Designing a nanobody against the β-sheet of FUBI

The site on the ubiquitin-like protein FUBI posed a problem of mixed chemistry. Aromatic and aliphatic side chains lay among threonines and charged residues on a few β-strands and their adjoining loops, so a binder had to cover the greasy patches without stranding the polar groups between them. The structures described here were predicted, and every effect on binding was computed from them without experimental confirmation.

Target sequence: MQLFVRSRELHTLEVSGLETVAQIKAHVASLEGLTPEDKVVLLAGSPLQDEATLGQCGVEALTTLEVVGRMLEVGKRKMDRERRV

Starting nanobody: QVQLVESGGGSVQAGGSLRLSCAASGYTSSLILMGWFRQAPGKEREGVAALHTDSGKPYYADSVKGRFTVSLDNAKNTVYLQMNSLKPEDTALYYCAADDADGKGTHPRTGWDYWGQGTQVTVSA

Predicted complex (target, then binder):
Amino acid sequence: MQLFVRSRELHTLEVSGLETVAQIKAHVASLEGLTPEDKVVLLAGSPLQDEATLGQCGVEALTTLEVVGRMLEVGKRKMDRERRV
Amino acid sequence: QVQLVESGGGSVQAGGSLRLSCAASGYTSSLILMGWFRQAPGKEREGVAALHTDSGKPYYADSVKGRFTVSLDNAKNTVYLQMNSLKPEDTALYYCAADDADGKGTHPRTGWDYWGQGTQVTVSA
């Protein structure tokens, strides 16, 4: 099955569903020349566990995932605080 | 924002054909994917077909390959789904969907940003 991953650019991956989230993250990082260790895979803004398979996460054909930096994952909390003293 | 309006749903007998249309309006220039999902009663919404808006390269679920064709008319910002050799298992509510380069996904199962209201397709044996 094919799925889409938004990172620095849009990637289309052929997967079986048996891959782990960590494997997907490492593959996308390799395509972009980056390391996966400070990256998080999101489905609709919700972080996925690295050890879960795509099947366990309910990822189906033509799903769009996002890969973001760890600081961007928590950025909503920092933005909600606004400018504070 | 982007608005999506589907049309073309209906009832047909098995082996029949239907063509779905989805017109996109609003800020469509940042859309990177357009496509179709479907949801049968009591099942999860599943991907059917998608295309990359730049290249027009299509992608299909295995269950519809060779029977369905997705296409895009850029001049009208309209995506089509040609459904041939329809089967009773194709019965579902069909949704047009679009994905933005900077979006975060509004649908918790698919990660796609914009959704139409759906158009019903019913295939009788």

Residues are numbered sequentially along each chain, without an antibody numbering scheme. In the starting model, the nanobody's Leu33, Ala50, Tyr59 and Trp112 gathered around FUBI's Phe4, while framework Phe37 met the target's Leu62. From CDR3, Asp99 formed a salt bridge with the target's Arg6, and Thr110 and Trp112 hydrogen-bonded to its Thr64. Each candidate carried one replacement and was compared with the working design, the best sequence up to that point.

1. A50G, in CDR2, was predicted to weaken binding sharply. The alanine methyl had rested against FUBI's Phe4, and with glycine the complex could not be modelled reliably. Removing the methyl may have left a gap beside the ring and loosened the nanobody's backbone, though there was no dependable structure to check this against. Ala50 stayed.

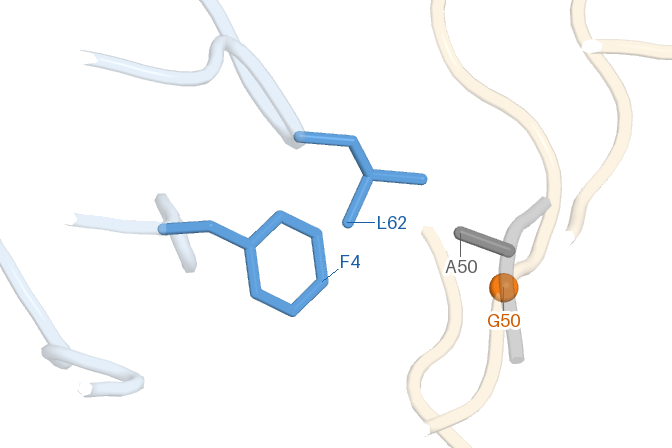
The A50G replacement beside FUBI's Phe4 and Leu62, with the old side chain in gray, the new one in orange and target residues in blue. Dashes in these pictures mark polar contacts in a single prediction; a bond that most other predictions lack is treated as absent in the text.

2. With L33K, in CDR1, predicted binding was again far weaker. Leucine had lain against the target's Phe4 and Leu10, whereas the lysine candidate had no trustworthy placement on the target. A charged amine is costly to take out of water, and these hydrocarbon neighbours would probably have offered it nothing in return. The working design kept Leu33.

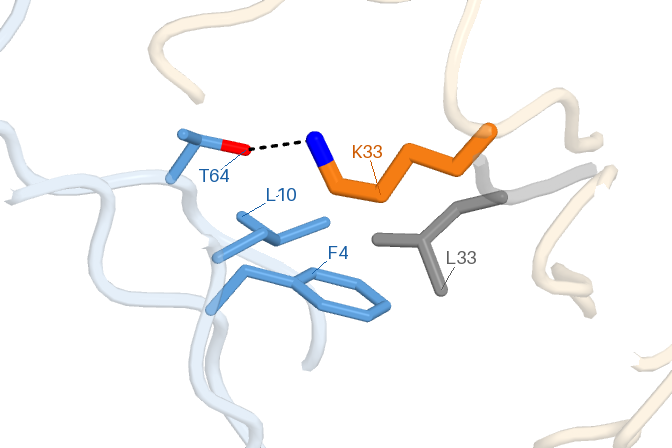
Close-up of L33K with the target's Phe4, Leu10 and Thr64.

3. The CDR3 replacement K104P was predicted to weaken binding and was dropped. Lysine had only grazed FUBI's Arg6, Ala44, Gly45 and Lys76, yet the proline version left the binding mode uncertain. Such faint contacts hardly explained the loss. Proline restricts backbone rotation and lacks an amide hydrogen, so it may have disturbed the shape of the loop.

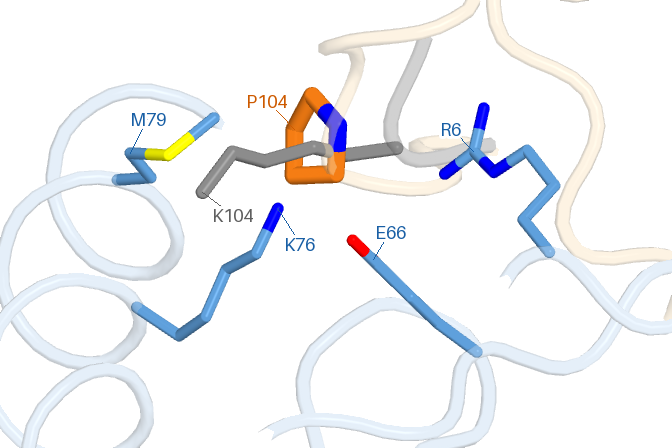
K104P shown with FUBI's Arg6, Glu66, Lys76 and Met79.

4. I32F, in CDR1, brought a large predicted loss of binding. Isoleucine had leaned on the target's Arg6 and Leu10, and no convincing complex emerged with phenylalanine. The larger, rigid ring may have been hard to accommodate among the neighbours it had in this sequence. Ile32 was retained.

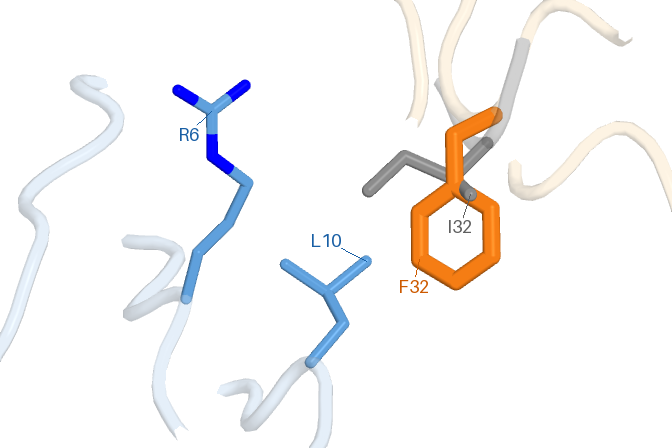
The I32F replacement next to the target's Arg6 and Leu10.

5. G105A, in CDR3, was predicted to strengthen binding. Glycine had merely brushed FUBI's Arg6 and Ala44, but alanine settled against Ala44. Elsewhere, hydrogen bonds appeared from the nanobody's His52 to the target's Thr12 and from its Asp99 to the target's Thr64. The methyl plausibly filled a small nonpolar space and steadied the loop, helping the wider interface to seat. This candidate became the working design.

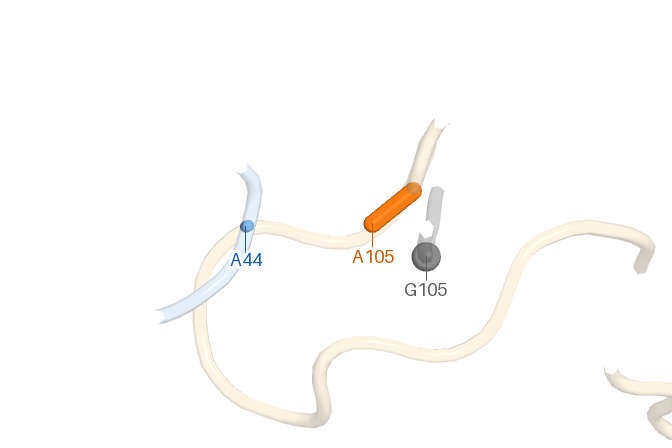
G105A alongside FUBI's Ala44.

6. At the same position, A105V was predicted to weaken binding. Valine still touched the target's Ala44, but the hydrogen bond between the nanobody's Asp99 and FUBI's Thr64 disappeared. Taken with the glycine result, this suggested that one methyl was about the right size, and that a branched side chain nudged CDR3 out of position. Ala105 remained.

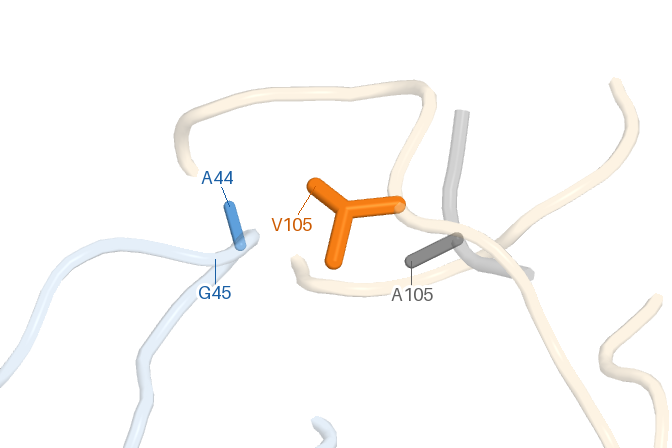
Close-up of A105V with Ala44 and Gly45 of the target.

7. Stronger binding was predicted for H52K, in CDR2. Histidine and lysine both lay against FUBI's Leu10 and both hydrogen-bonded to its Thr12, so the contacts alone did not account for the gain. Lysine's flexible chain may have followed the leucine more comfortably while its amine reached polar surroundings. Lys52 joined Ala105 in the working design.

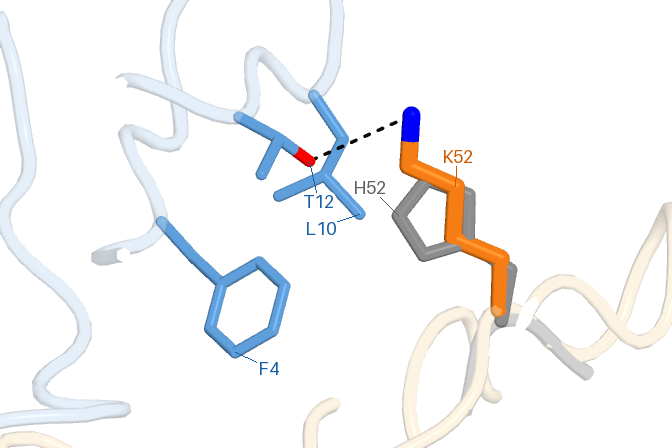
H52K shown with the target's Phe4, Leu10 and Thr12.

8. G103R, in CDR3, was predicted to weaken binding severely. Glycine had hydrogen-bonded through its backbone to FUBI's Arg6, and arginine instead made a salt bridge with FUBI's Glu66. Meanwhile the nanobody's Asp99 lost both its hydrogen bond and its packing with the target's Thr64, and Ala105 came away from the target's Ala44. Fitting a large side chain here apparently displaced the loop, at a cost the new ion pair could not repay. Gly103 was kept.

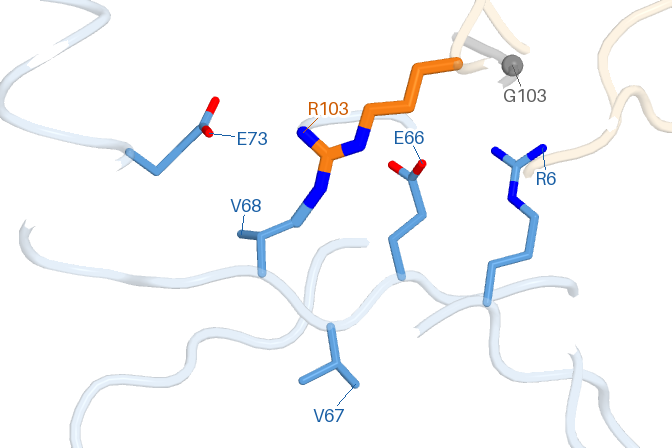
The G103R replacement with FUBI's Arg6, Glu66, Val67, Val68 and Glu73.

9. The charge reversal K57E, in CDR2, left predicted binding essentially unchanged. Neither lysine nor glutamate made lasting contact with FUBI, which probably explained why the sign of the charge mattered so little. The working design continued with Lys57.

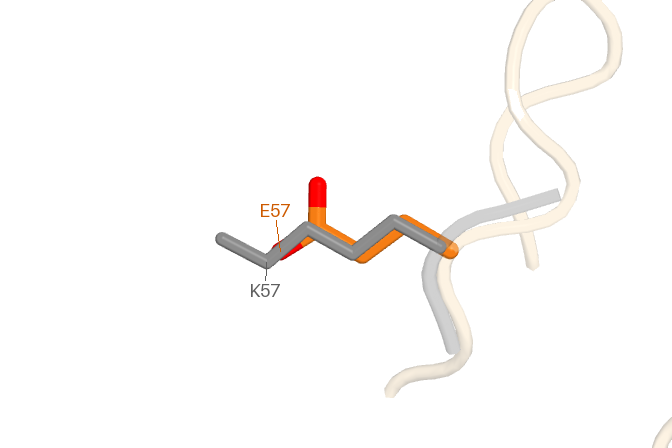
Close-up of K57E, with no target residue near enough to be drawn.

10. R109K, in CDR3, made little difference to predicted binding. Arginine had formed a salt bridge with the target's Glu60, while lysine only skimmed its Leu43, Gly58 and Thr63. The bridge therefore seemed to contribute little, as is common for ion pairs that compete with water. With nothing gained, Arg109 stayed.

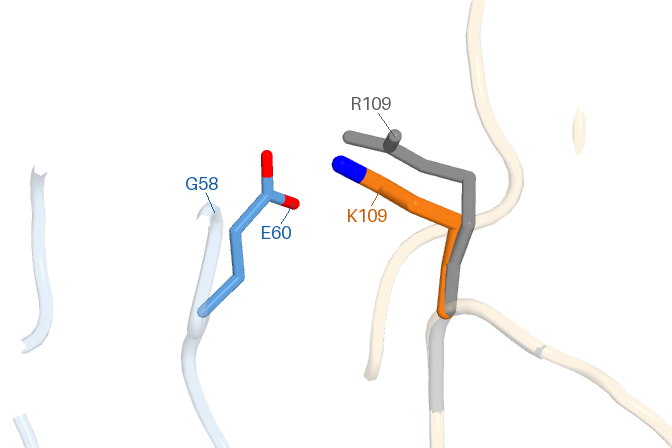
R109K beside Gly58 and Glu60 of FUBI.

11. For A50M, the prediction was much weaker binding. Methionine preserved alanine's contact with the target's Phe4 and also reached Leu62, so the loss did not come from a missing contact at this position. Since glycine had also fared badly, the likeliest reading was a snug space that a methyl filled and a longer chain crowded. Ala50 was again retained.

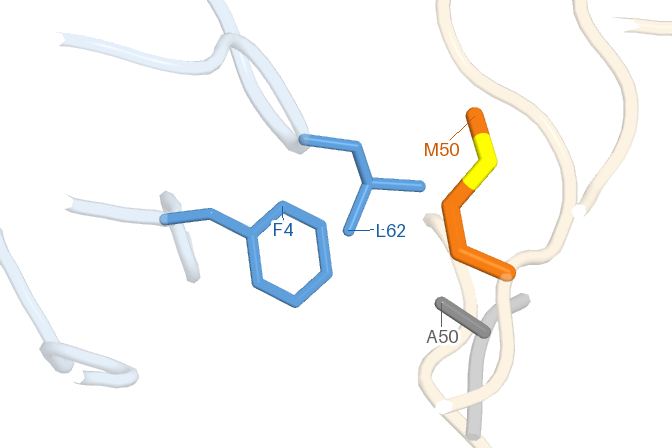
A50M shown with the target's Phe4 and Leu62.

12. D99L, in CDR3, was predicted to strengthen binding. In the working design, aspartate had touched and hydrogen-bonded to FUBI's Thr64, no longer showing its original salt bridge to Arg6. Leucine gave up the hydrogen bond but nestled against both Thr64 and Arg6, while the nanobody's Ile32 lost touch with Arg6. Threonine's methyl and arginine's aliphatic stem both offer nonpolar surface, and covering it with leucine probably cost less than partly burying a carboxylate. Leu99 was carried forward with Lys52 and Ala105.

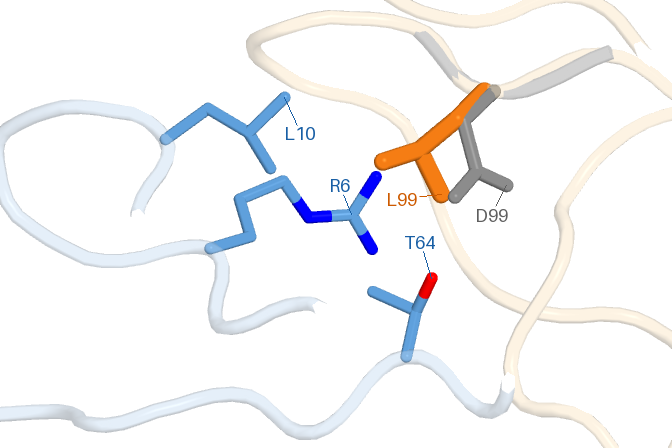
The D99L replacement with FUBI's Arg6, Leu10 and Thr64.

13. Binding was predicted to weaken with W112Y, in CDR3. Tryptophan had rested on the target's Phe4 while hydrogen-bonding to the Leu62 backbone and to Thr64. Tyrosine kept a bond to the Leu62 backbone, lay against Thr64 and bonded to it through the main chain, but lost Phe4. The nanobody's Thr110 and Gly111 also gained backbone hydrogen bonds to Thr64. These additions evidently did not make up for the indole's reach to Phe4, and Trp112 stayed.

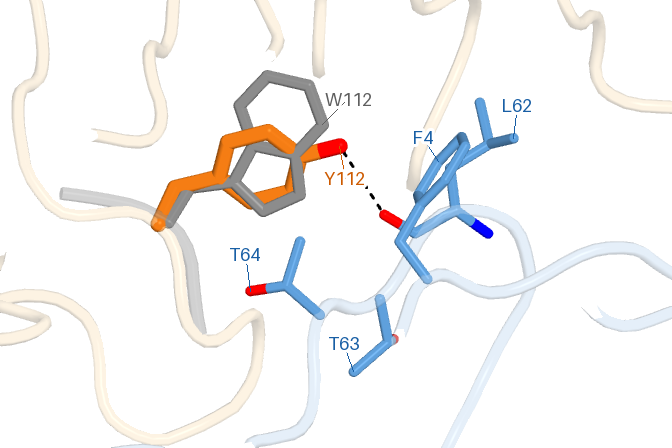
Close-up of W112Y with the target's Phe4, Leu62, Thr63 and Thr64.

14. I32F, now made in the design carrying Lys52, Leu99 and Ala105, left predicted binding about the same. Isoleucine by then touched only FUBI's Leu10, whereas phenylalanine reached Arg6, Glu9 and Leu10. The nanobody's Leu99 lost its contact with Arg6, so the ring seemed to have traded one contact for another. The contrast with candidate 4 showed that the surrounding sequence mattered, although none of the intervening replacements could be singled out as the cause. Ile32 remained.

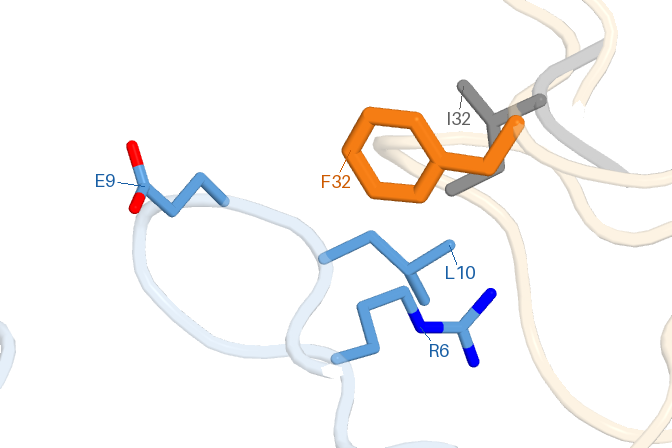
I32F shown with Arg6, Glu9 and Leu10 of FUBI.

15. G111D, in CDR3, was predicted to weaken binding greatly. Glycine had made only glancing contact with the target's Leu43, Ala44 and Thr64. Aspartate pressed against Thr63 and Thr64 and hydrogen-bonded to the Thr64 backbone. However, the main-chain bond between the nanobody's Thr110 and that same threonine was lost, as was the contact of Ala105 with FUBI's Ala44. The carboxylate appeared to have intruded where the loop needed to lie close, and Gly111 was kept.

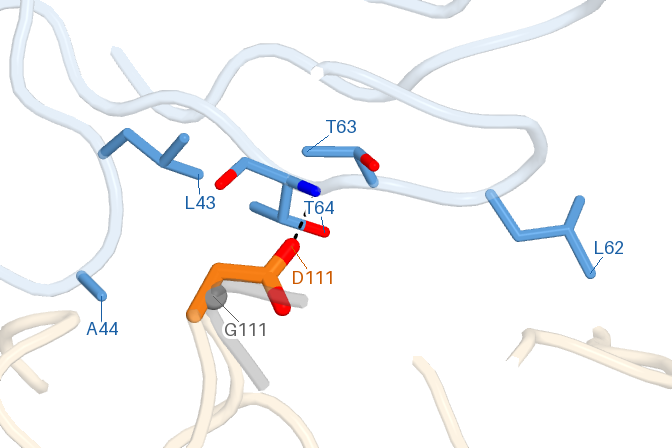
The G111D replacement with the target's Leu43, Ala44, Leu62, Thr63 and Thr64.

16. A steep fall in predicted binding followed G103F. The backbone hydrogen bond from this position to FUBI's Arg6 vanished, and phenylalanine scarcely met that residue. A charged and an aromatic side chain had now both broken the same bond, suggesting that the loop needed glycine's small size or backbone freedom. The working design was unchanged.

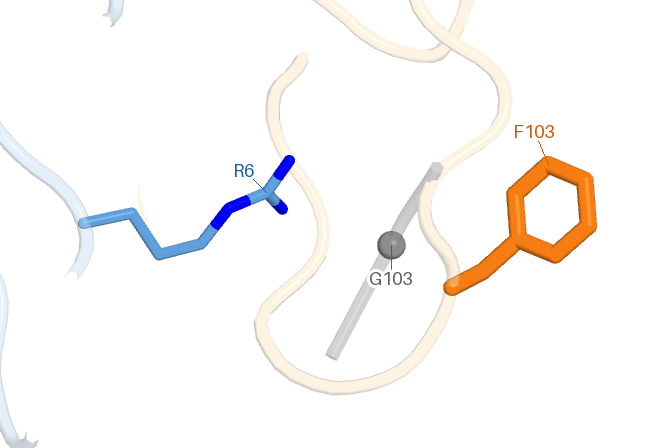
G103F next to FUBI's Arg6.

The best design overall combined H52K, D99L and G105A, and it was predicted to bind far more strongly than the starting nanobody.

Final nanobody: QVQLVESGGGSVQAGGSLRLSCAASGYTSSLILMGWFRQAPGKEREGVAALKTDSGKPYYADSVKGRFTVSLDNAKNTVYLQMNSLKPEDTALYYCAALDADGKATHPRTGWDYWGQGTQVTVSA

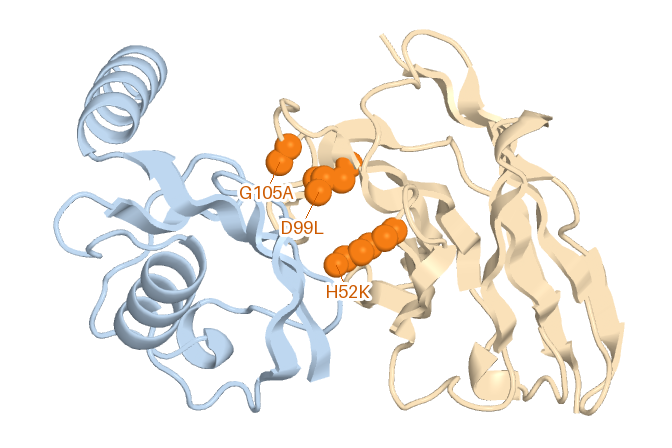
The whole final complex, with FUBI in pale blue, the nanobody in pale orange and side chains that differ from the start as orange spheres.

The final interface was modelled with confidence. FUBI's Arg6 was held by backbone hydrogen bonds from the nanobody's Asp100 and Gly103 and by a salt bridge from Asp113, with Leu99 alongside. Lys52 still lay against the target's Leu10, although its bond to Thr12 was no longer evident.

Against this target, the predictions favored close-fitting nonpolar cover for Phe4 and Leu10. On the nanobody, that meant leucine at 33, alanine at 50 and tryptophan at 112, whose indole combined packing with hydrogen bonding. Phe37 and Tyr59 also contributed contacts but were never varied. Lysine was preferred to histidine at 52, leucine to aspartate at 99 between the target's Arg6 and Thr64, and alanine to glycine or valine at 105 opposite the target's Ala44. Glycines at 103 and 111 appeared to let CDR3 keep its backbone bonds to FUBI's Arg6 and Thr64, while the changes tried at 57 and 109 mattered little.

The predictions argued against a charge at 33, proline at 104, and shrinking or enlarging the side chain at 50 or 105. A ring at 32 was at best neutral. They also disfavored adding a salt bridge or hydrogen bond at the expense of the existing fit of CDR3 against the target.